Designing a minibinder against bacterial Endonuclease V

The target is Endonuclease V, a bacterial DNA repair enzyme. The site considered here is a surface of helices, strands and loops that mixes nonpolar and charged side chains.

Target sequence: MSYKKNIPEEVHPWHLPPKEAIALQNKLSSQLRDEPLSLDSVSHIAGVDVSVKNDVSQAAVVVLTFPEMEVVEVRRAKRPTDYPYVPGLLTFREGPVLLEAFQQLEIIPDVYLFDGMGRIHPRKMGIGAHMGLWLQAPTIGVGKSHLTGSYDEPGPEKGDMSPLTYKGEQLGVVLRTRTNVKPVYVSAGHRMDLPSAIALVLACTPKYRLPTPIRAAHNAAGEY

Starting binder, a 63-residue minibinder: MSEGSKEFAAQFASEQTRNDVRFLRKLRAKGALTEGARKLLEVLEVVDREARAYEKRTGKPKE

Predicted complex (target, then binder):
Amino acid sequence: MSYKKNIPEEVHPWHLPPKEAIALQNKLSSQLRDEPLSLDSVSHIAGVDVSVKNDVSQAAVVVLTFPEMEVVEVRRAKRPTDYPYVPGLLTFREGPVLLEAFQQLEIIPDVYLFDGMGRIHPRKMGIGAHMGLWLQAPTIGVGKSHLTGSYDEPGPEKGDMSPLTYKGEQLGVVLRTRTNVKPVYVSAGHRMDLPSAIALVLACTPKYRLPTPIRAAHNAAGEY
Amino acid sequence: MSEGSKEFAAQFASEQTRNDVRFLRKLRAKGALTEGARKLLEVLEVVDREARAYEKRTGKPKE
């Protein structure tokens, strides 16, 4: 249904050596778009995660209503894990299994929240940004640990944040989603701007460090 | 919010900010505002208030 319209003009292979993968990320980064997304335009939001057990990758995409956060769809796919973990190249490891899960969706989410980086990445091509180009959809990355960029530690209170900059450019924020708990790294992916990404992440994070959609996806991805 | 977080957020004043404030206030009125959304509303209300003050002083929207 959507594969022709939702595939970037440059369809690429996944099993690329690291140097070629990096070159591709540099080429694709110019296709990312900044777009605002108002909260009142969001009816469905997806959480996205991939788990690896015994060399099997399982992707989960969980669609929830917004702002109610009720699960309405869960899709999973499994593939053998056949790309090594290399920092900055996560998408080449997880992309194929994610695409298989996305192809099963019946409800098209208004925005996807990835457990992983958006533009906070040496080439602005974290998994959320890269998959946003494939989906041609609004995406946000929520990272759990430092990948790149410099920032001051944000204040301890929920909602406190600091800009994260890399080579003179702000790529995202380090956001305290839970008082006195380790912050998260928030960045836009594709068809997203940073203020909208921050607003959506805060609106989706009522209690725990990670947003409800991502927690739902994590649980689903862990159920082999 | 910390002082640094308020200064950062003030850079994003826009018509979208007003729309998001209206949306979040509707959720609050229905008792459906989550803690994360409440913190967001606090930030955006400051941004909106400062944009309105600028308009009142200058007769121009802040952008």
């Amino acid at each position: 249904m959507s594969y022709k319209k939702n595939i970037p003009e440059e369809v690429h292979p996944w099993h690329l050596p690291p140097k070629e993968a990096i070159a591709l990320q540099n080429k694709l980064s110019s296709q990312l778009r900044d777009e605002p997304l108002s909260l009142d335009s969001v009816s469905h939001i997806a959480g996205v995660d991939v788990s690896v057990k015994n060399d099997v990758s399982q992707a989960a995409v969980v669609v929830l209503t917004f702002p109610e956060m009720e699960v309405v769809e869960v899709r999973r796919a499994k593939r053998p894990t056949d790309y090594p973990y290399v920092p900055g190249l996560l998408t080449f490891r997880e992309g194929p299994v994610l695409l298989e899960a996305f192809q099963q969706l019946e409800i098209i989410p208004d925005v996807y929240l990835f457990d992983g980086m958006g533009r906070i990445h040496p080439r602005k091509m974290g998994i959320g940004a890269h998959m946003g180009l494939w989906l041609q959809a609004p995406t946000i990355g929520v990272g759990k640990s430092h990948l790149t960029g410099s920032y001051d530690e944000p204040g301890p209170e929920k909602g406190d944040m600091s800009p994260l900059t890399y080579k003179g450019e702000q790529l995202g924020v380090v956001l305290r989603t839970r008082t006195n708990v380790k912050p998260v790294y928030v960045s836009a992916g594709h068809r997203m701007d940073l203020p909208s990404a921050i607003a959506l992440v805060l609106a989706c994070t009522p209690k725990y460090r990670l947003p409800t959609p991502i927690r739902a996806a994590h649980n689903a991805a862990g159920e082999y | 919010m910390s002082e640094g977080s308020k200064e950062f957020a003030a850079q994003f004043a826009s018509e979208q900010t007003r729309n998001d404030v209206r949306f979040l206030r509707k959720l609050r009125a229905k008792g459906a505002l989550t803690e994360g959304a409440r913190k967001l509303l606090e930030v955006l209300e400051v941004v909106d208030r400062e944009a309105r003050a600028y308009e009142k002083r200058t007769g121009k929207p802040k952008e």

All structures and binding effects here are computed rather than measured, and would need testing in the laboratory. Each mutant is built on and compared with the working design, the best so far. At first this is the starting binder, which the modelling cannot place reliably on the target. All mutations are in the binder.

1. Do F8R and L40F together improve, impair or maintain binding? Result: They likely impair it. The binder's first helix trades an aromatic ring for a positive charge, and its third gains bulk. Neither version has a reliable placement, so contacts cannot explain the decline.

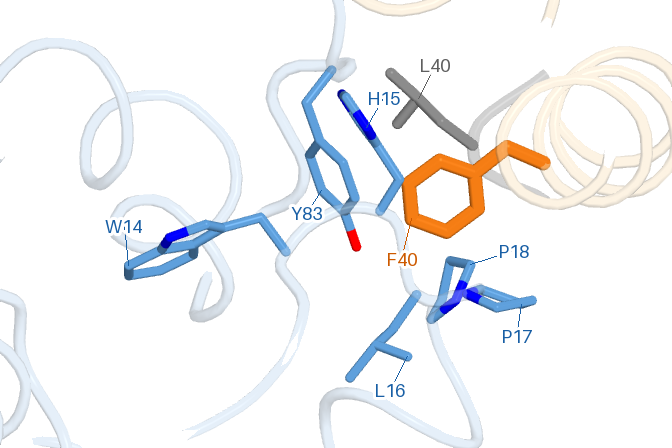
L40F near target Trp14, His15 and Tyr83, with the old binder laid onto the new pose, the old side chain gray, the new one orange and target residues blue. In every panel, a dashed line is a polar contact in that particular model; the text follows the consensus of the predictions, so the two can differ.

2. Would M1A with F23L be a gain or a loss for binding? Result: A predicted loss. Both side chains shrink, at the binder's N-terminus and in its second helix, and the binding position stays uncertain.

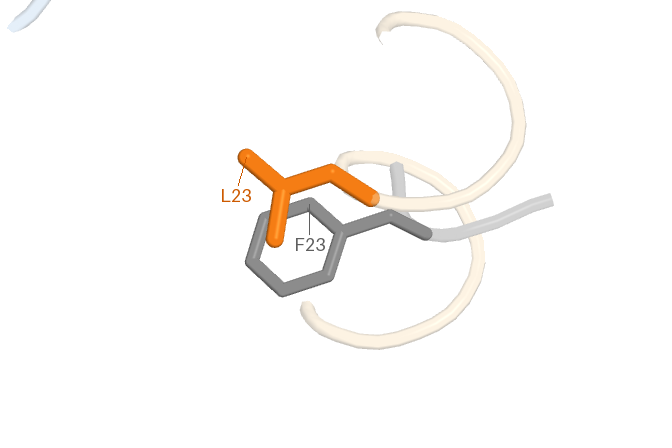
F23L, with the old binder laid onto the new pose and no target residue close enough to draw.

3. What is the impact of G36W and L40G on binding? Result: Negligible, most likely. The pair moves bulk one turn along the binder's third helix without producing a well-defined complex, and is not kept.

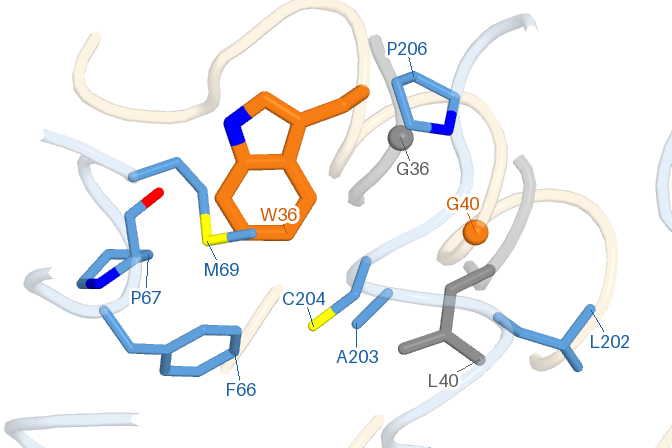
G36W and L40G near target Phe66, Pro67 and Leu202, with the old binder laid onto the new pose.

4. How do F8V and Q16F affect recognition of the target? Result: Recognition is predicted to suffer. The binder's first helix loses a ring, while its second gains one in place of a polar amide. There are no dependable contacts from which to infer a cause.

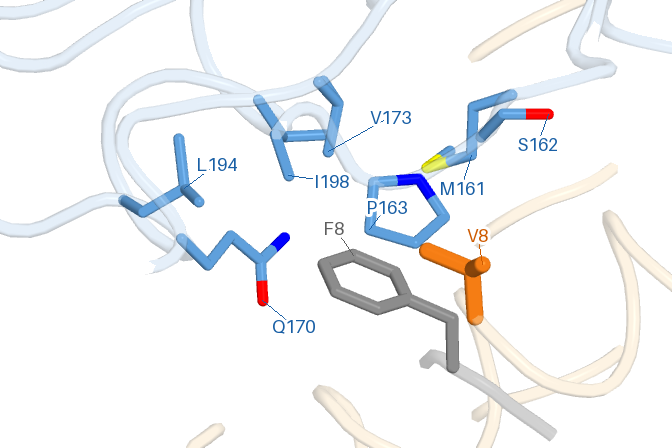
F8V near target Met161, Pro163 and Val173.

5. Could F23M and K39R give the binder a tighter hold? Result: No, the predicted hold is looser. Methionine keeps binder position 23 nonpolar, and arginine keeps the third helix's positive charge at 39, but the binder still finds no clear seat.

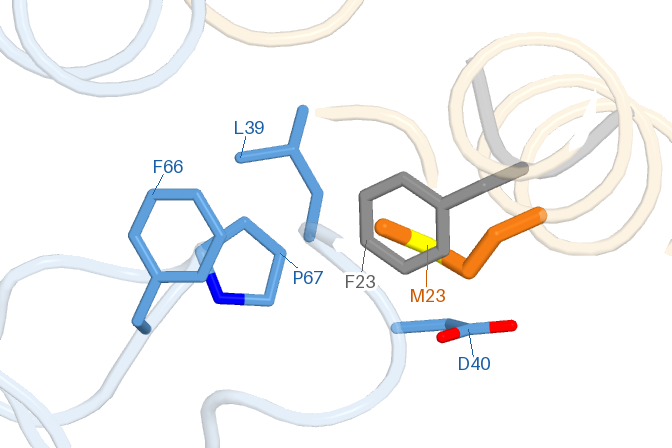
F23M near target Leu39, Asp40, Phe66 and Pro67.

6. Do E35N and L40F improve, impair or maintain binding? Result: They likely impair it. The binder's third helix loses a negative charge and gains a ring, and its placement remains unresolved. Both mutants carrying L40F fare worse, though neither tests it alone.

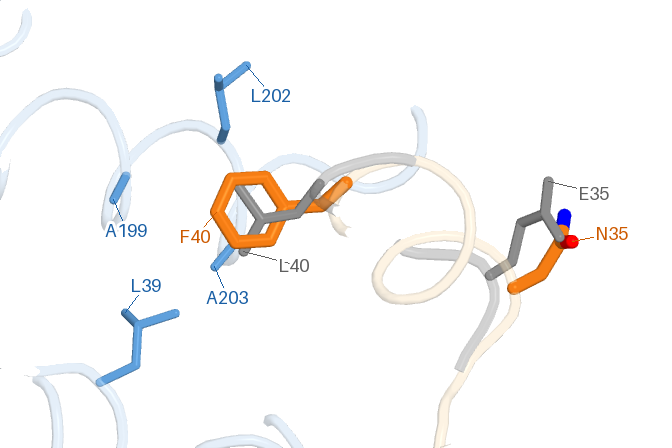
L40F and E35N with target Leu39, Ala199 and Leu202, the old binder laid onto the new pose.

7. Would A9L with K26R be a gain or a loss? Result: A large predicted gain, and the binder now has a well-defined position. Leu9, in its first helix, packs against target Met161, while Arg26, in its second, just grazes target Asp40. Leucine reaches farther than alanine and plausibly suits the greasy methionine, and arginine complements an acidic neighbour, but their contributions cannot be separated. This mutant becomes the working design.

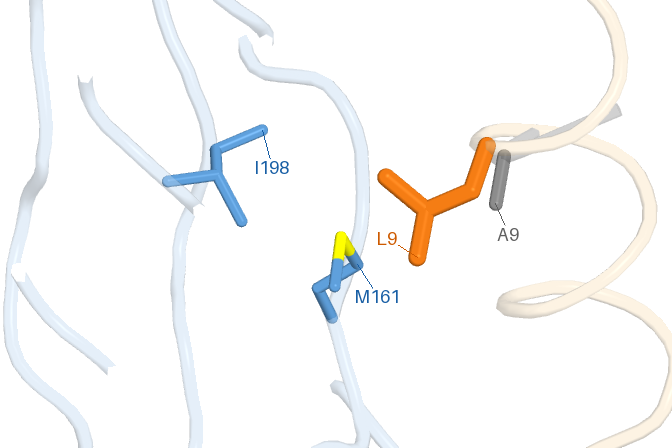
A9L beside target Met161 and Ile198.

8. What is the impact of F12W and A51N? Result: Strongly negative, most likely. In the working design, Phe12 sits in the loop after the binder's first helix and rests on target Pro195, while third-helix Ala51 makes no lasting target contact. The mutant can no longer be placed reliably. Tryptophan may fit poorly, or asparagine may weaken the helix.

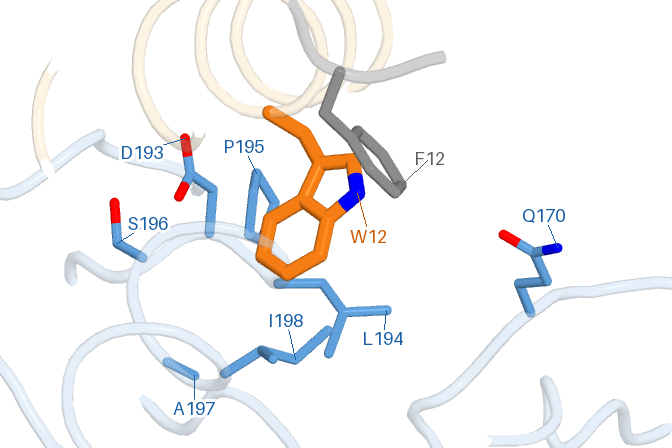
F12W near target Gln170, Leu194 and Pro195, with the mutant laid onto the earlier design's pose.

9. How do E7R and F12W affect recognition? Result: Recognition is predicted to suffer badly. Binder position 7, in the first helix, has no persistent target contact with either charge. Trp12 keeps target Pro195 and also reaches Gln170 and Leu194, and binder Lys39 gains a hydrogen bond to the backbone of target Lys158. However, binder Met1 leaves target Gly159, and binder Phe23 leaves target Pro67. The larger ring may shift the whole binder, so extra local contact need not mean a better fit.

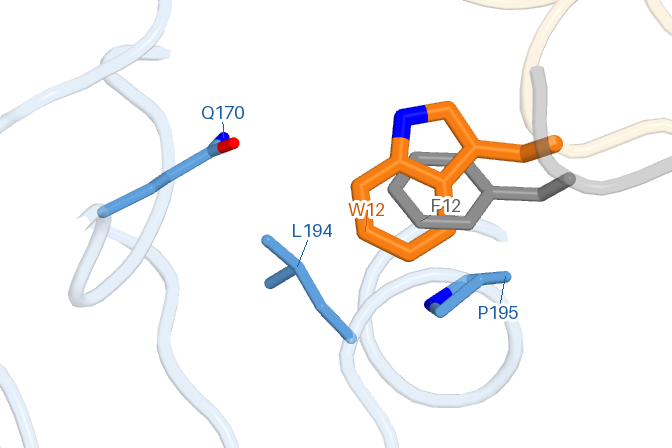
F12W beside target Gln170, Leu194 and Pro195.

10. Could N19Q and L24I give a tighter hold? Result: No, a far looser one is predicted. Both lie in the binder's second helix, where Asn19 has no stable target contact and Leu24 packs against target Leu39. The mutant's placement becomes uncertain. Isoleucine branches closer to the backbone and may disturb that packing, although N19Q could also contribute.

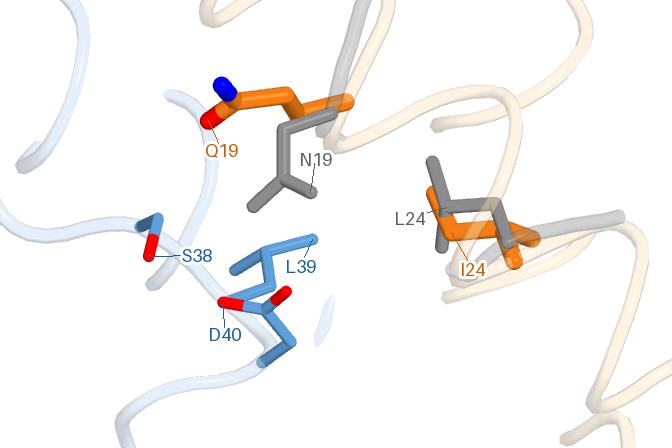
L24I and N19Q near target Ser38, Leu39 and Asp40.

11. Do F12W and D20A improve, impair or maintain binding? Result: They likely impair it severely. Asp20, in the binder's second helix, touches target Leu39 and hydrogen-bonds to its backbone, a bond that alanine's side chain cannot make. With the ring that meets target Pro195 also enlarged, no clear binding position survives. Either mutation could be responsible.

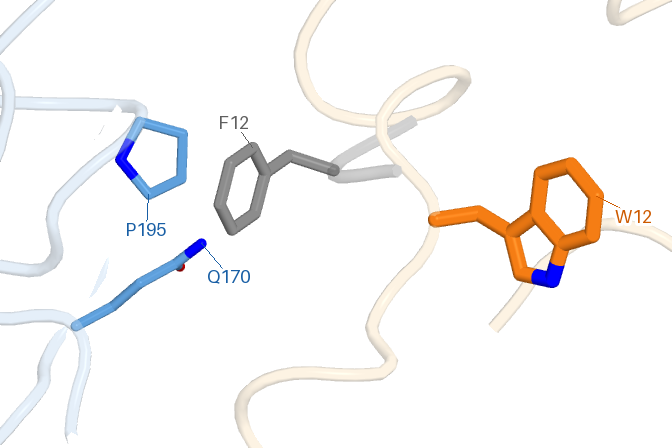
F12W near target Gln170 and Pro195, with the mutant laid onto the earlier design's pose.

12. Would F8L with A13S be a gain or a loss? Result: A predicted loss. Binder Phe8 lies against target Met161, Pro163, Gln170 and Val173. Leucine keeps these contacts except Gln170, and binder Gln16 also stops packing against target Ser38. Binder loop position 13 holds no steady contact before or after. A broad ring may cover this patch better, though F8L is not tested alone.

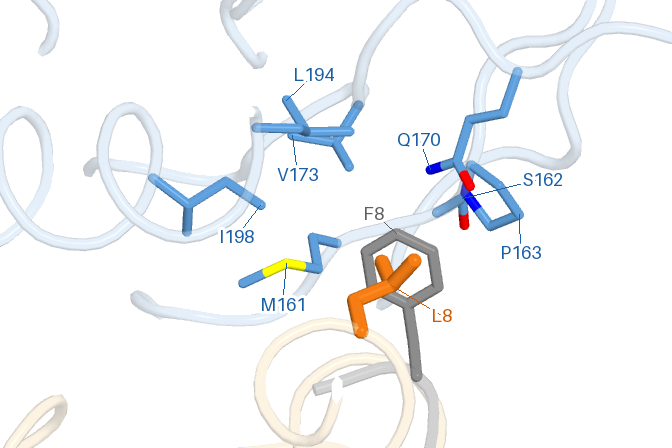
F8L among target Met161, Pro163, Gln170 and Val173.

13. What is the impact of L24Q and R26W? Result: Strongly negative, most likely. A polar amide replaces the binder leucine that meets target Leu39, and a bulky neutral ring replaces the positive charge near target Asp40. Both plausibly match their neighbours less well, and the complex is no longer well defined.

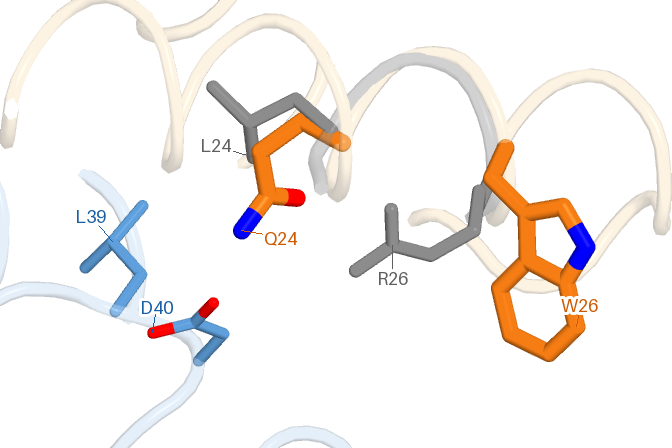
R26W and L24Q near target Leu39 and Asp40, with the mutant laid onto the earlier design's pose.

14. How do F23K and E35S affect recognition? Result: Recognition is expected to fall sharply. Binder Phe23 packs against target Leu39, Asp40, Phe66 and Pro67, while binder Glu35 only brushes target Lys158 and Pro206. The mutant has no trustworthy placement. Lysine may be unwelcome on that mostly nonpolar patch, and serine gives up a negative charge near target Lys158.

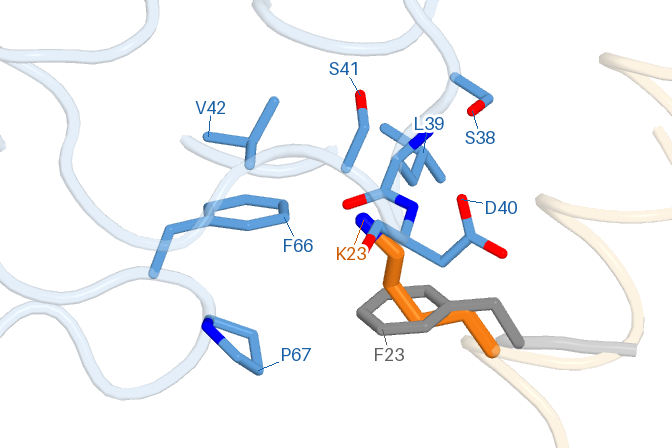
F23K near target Leu39, Asp40, Phe66 and Pro67.

15. Could F12W and F23L give a tighter hold? Result: No, the modelled hold is far looser. The pair alters the binder's contact with target Pro195 and its contact with the patch around target Leu39, and the binding position dissolves into uncertainty. Every mutant carrying F12W fares far worse, which casts suspicion on tryptophan without isolating it.

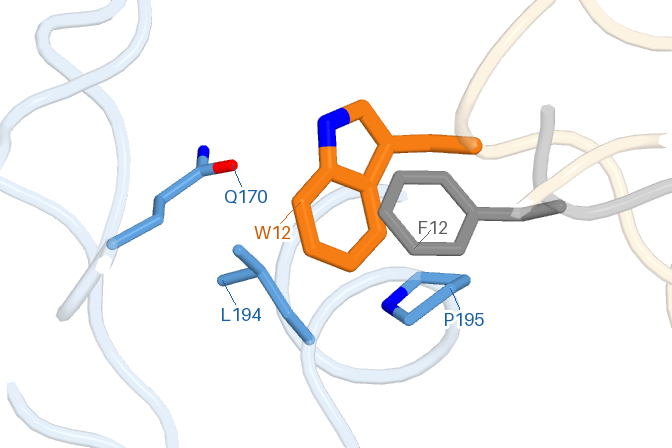
F12W near target Gln170, Leu194 and Pro195.

16. Do D20N and F23S improve, impair or maintain binding? Result: They likely improve it greatly, and both are kept. Binder Asp20 hydrogen-bonds to the backbone of target Leu39, whereas Asn20 bonds to that of target Pro195. Binder Ser23 retains only Leu39 from phenylalanine's contacts. Binder Gln16 gives up its hydrogen bonds to target Ser196 and the Leu37 backbone, along with its packing on Ser38. It instead bonds to target Asp193 and packs against Pro195, while binder Phe12 gains target Leu194.

Unlike aspartate, asparagine can donate a hydrogen bond to a backbone carbonyl, and the small serine may let the second helix settle differently. Neither earns the credit alone, and shrinking position 23 to leucine did not help in other pairings.

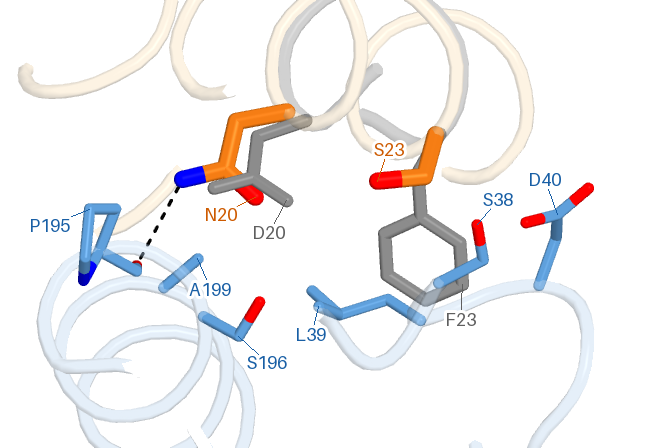
F23S and D20N near target Leu39, Asp40 and Pro195, with the old binder laid onto the new pose.

The best design overall carries A9L, D20N, F23S and K26R. It is predicted to bind far better than the starting binder, with a confidently modelled interface.

Final sequence: MSEGSKEFLAQFASEQTRNNVRSLRRLRAKGALTEGARKLLEVLEVVDREARAYEKRTGKPKE

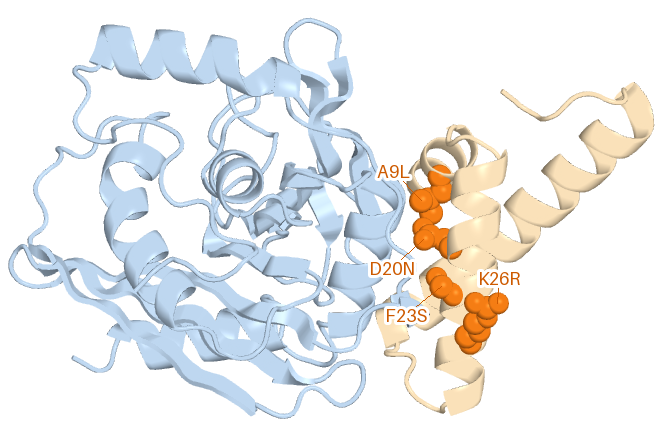
The final complex, with the target pale blue, the binder pale orange and the side chains of A9L, D20N, F23S and K26R as orange spheres.

What does this target want from a binder? The predictions favor nonpolar side chains on several neighbouring patches. Binder Phe8 covers target Met161, Pro163 and Val173, and binder Leu9 adds to the packing on Met161. Binder Phe12 meets target Leu194, Pro195 and Ile198, and binder Leu27 meets target Leu39, Phe66 and Pro67. In the binder's third helix, Ala37 and Leu40 both rest against target Leu202.

They also favor well-placed polar groups: binder amides at 16 and 20 for target Asp193 and the Pro195 backbone, a small serine at 23 alongside Asn20, and Arg26, which now forms a salt bridge with target Asp40. Binder Ser5, Thr34 and Lys39 hydrogen-bond to the target backbone at Met161, Leu202 and Lys158, respectively.

The predictions discourage tryptophan at binder position 12, replacing Phe8 or Leu24, phenylalanine at 40, alanine at 20, lysine at 23 and tryptophan at 26. Because every mutation is tested in a pair, these cautions are inferences from combinations.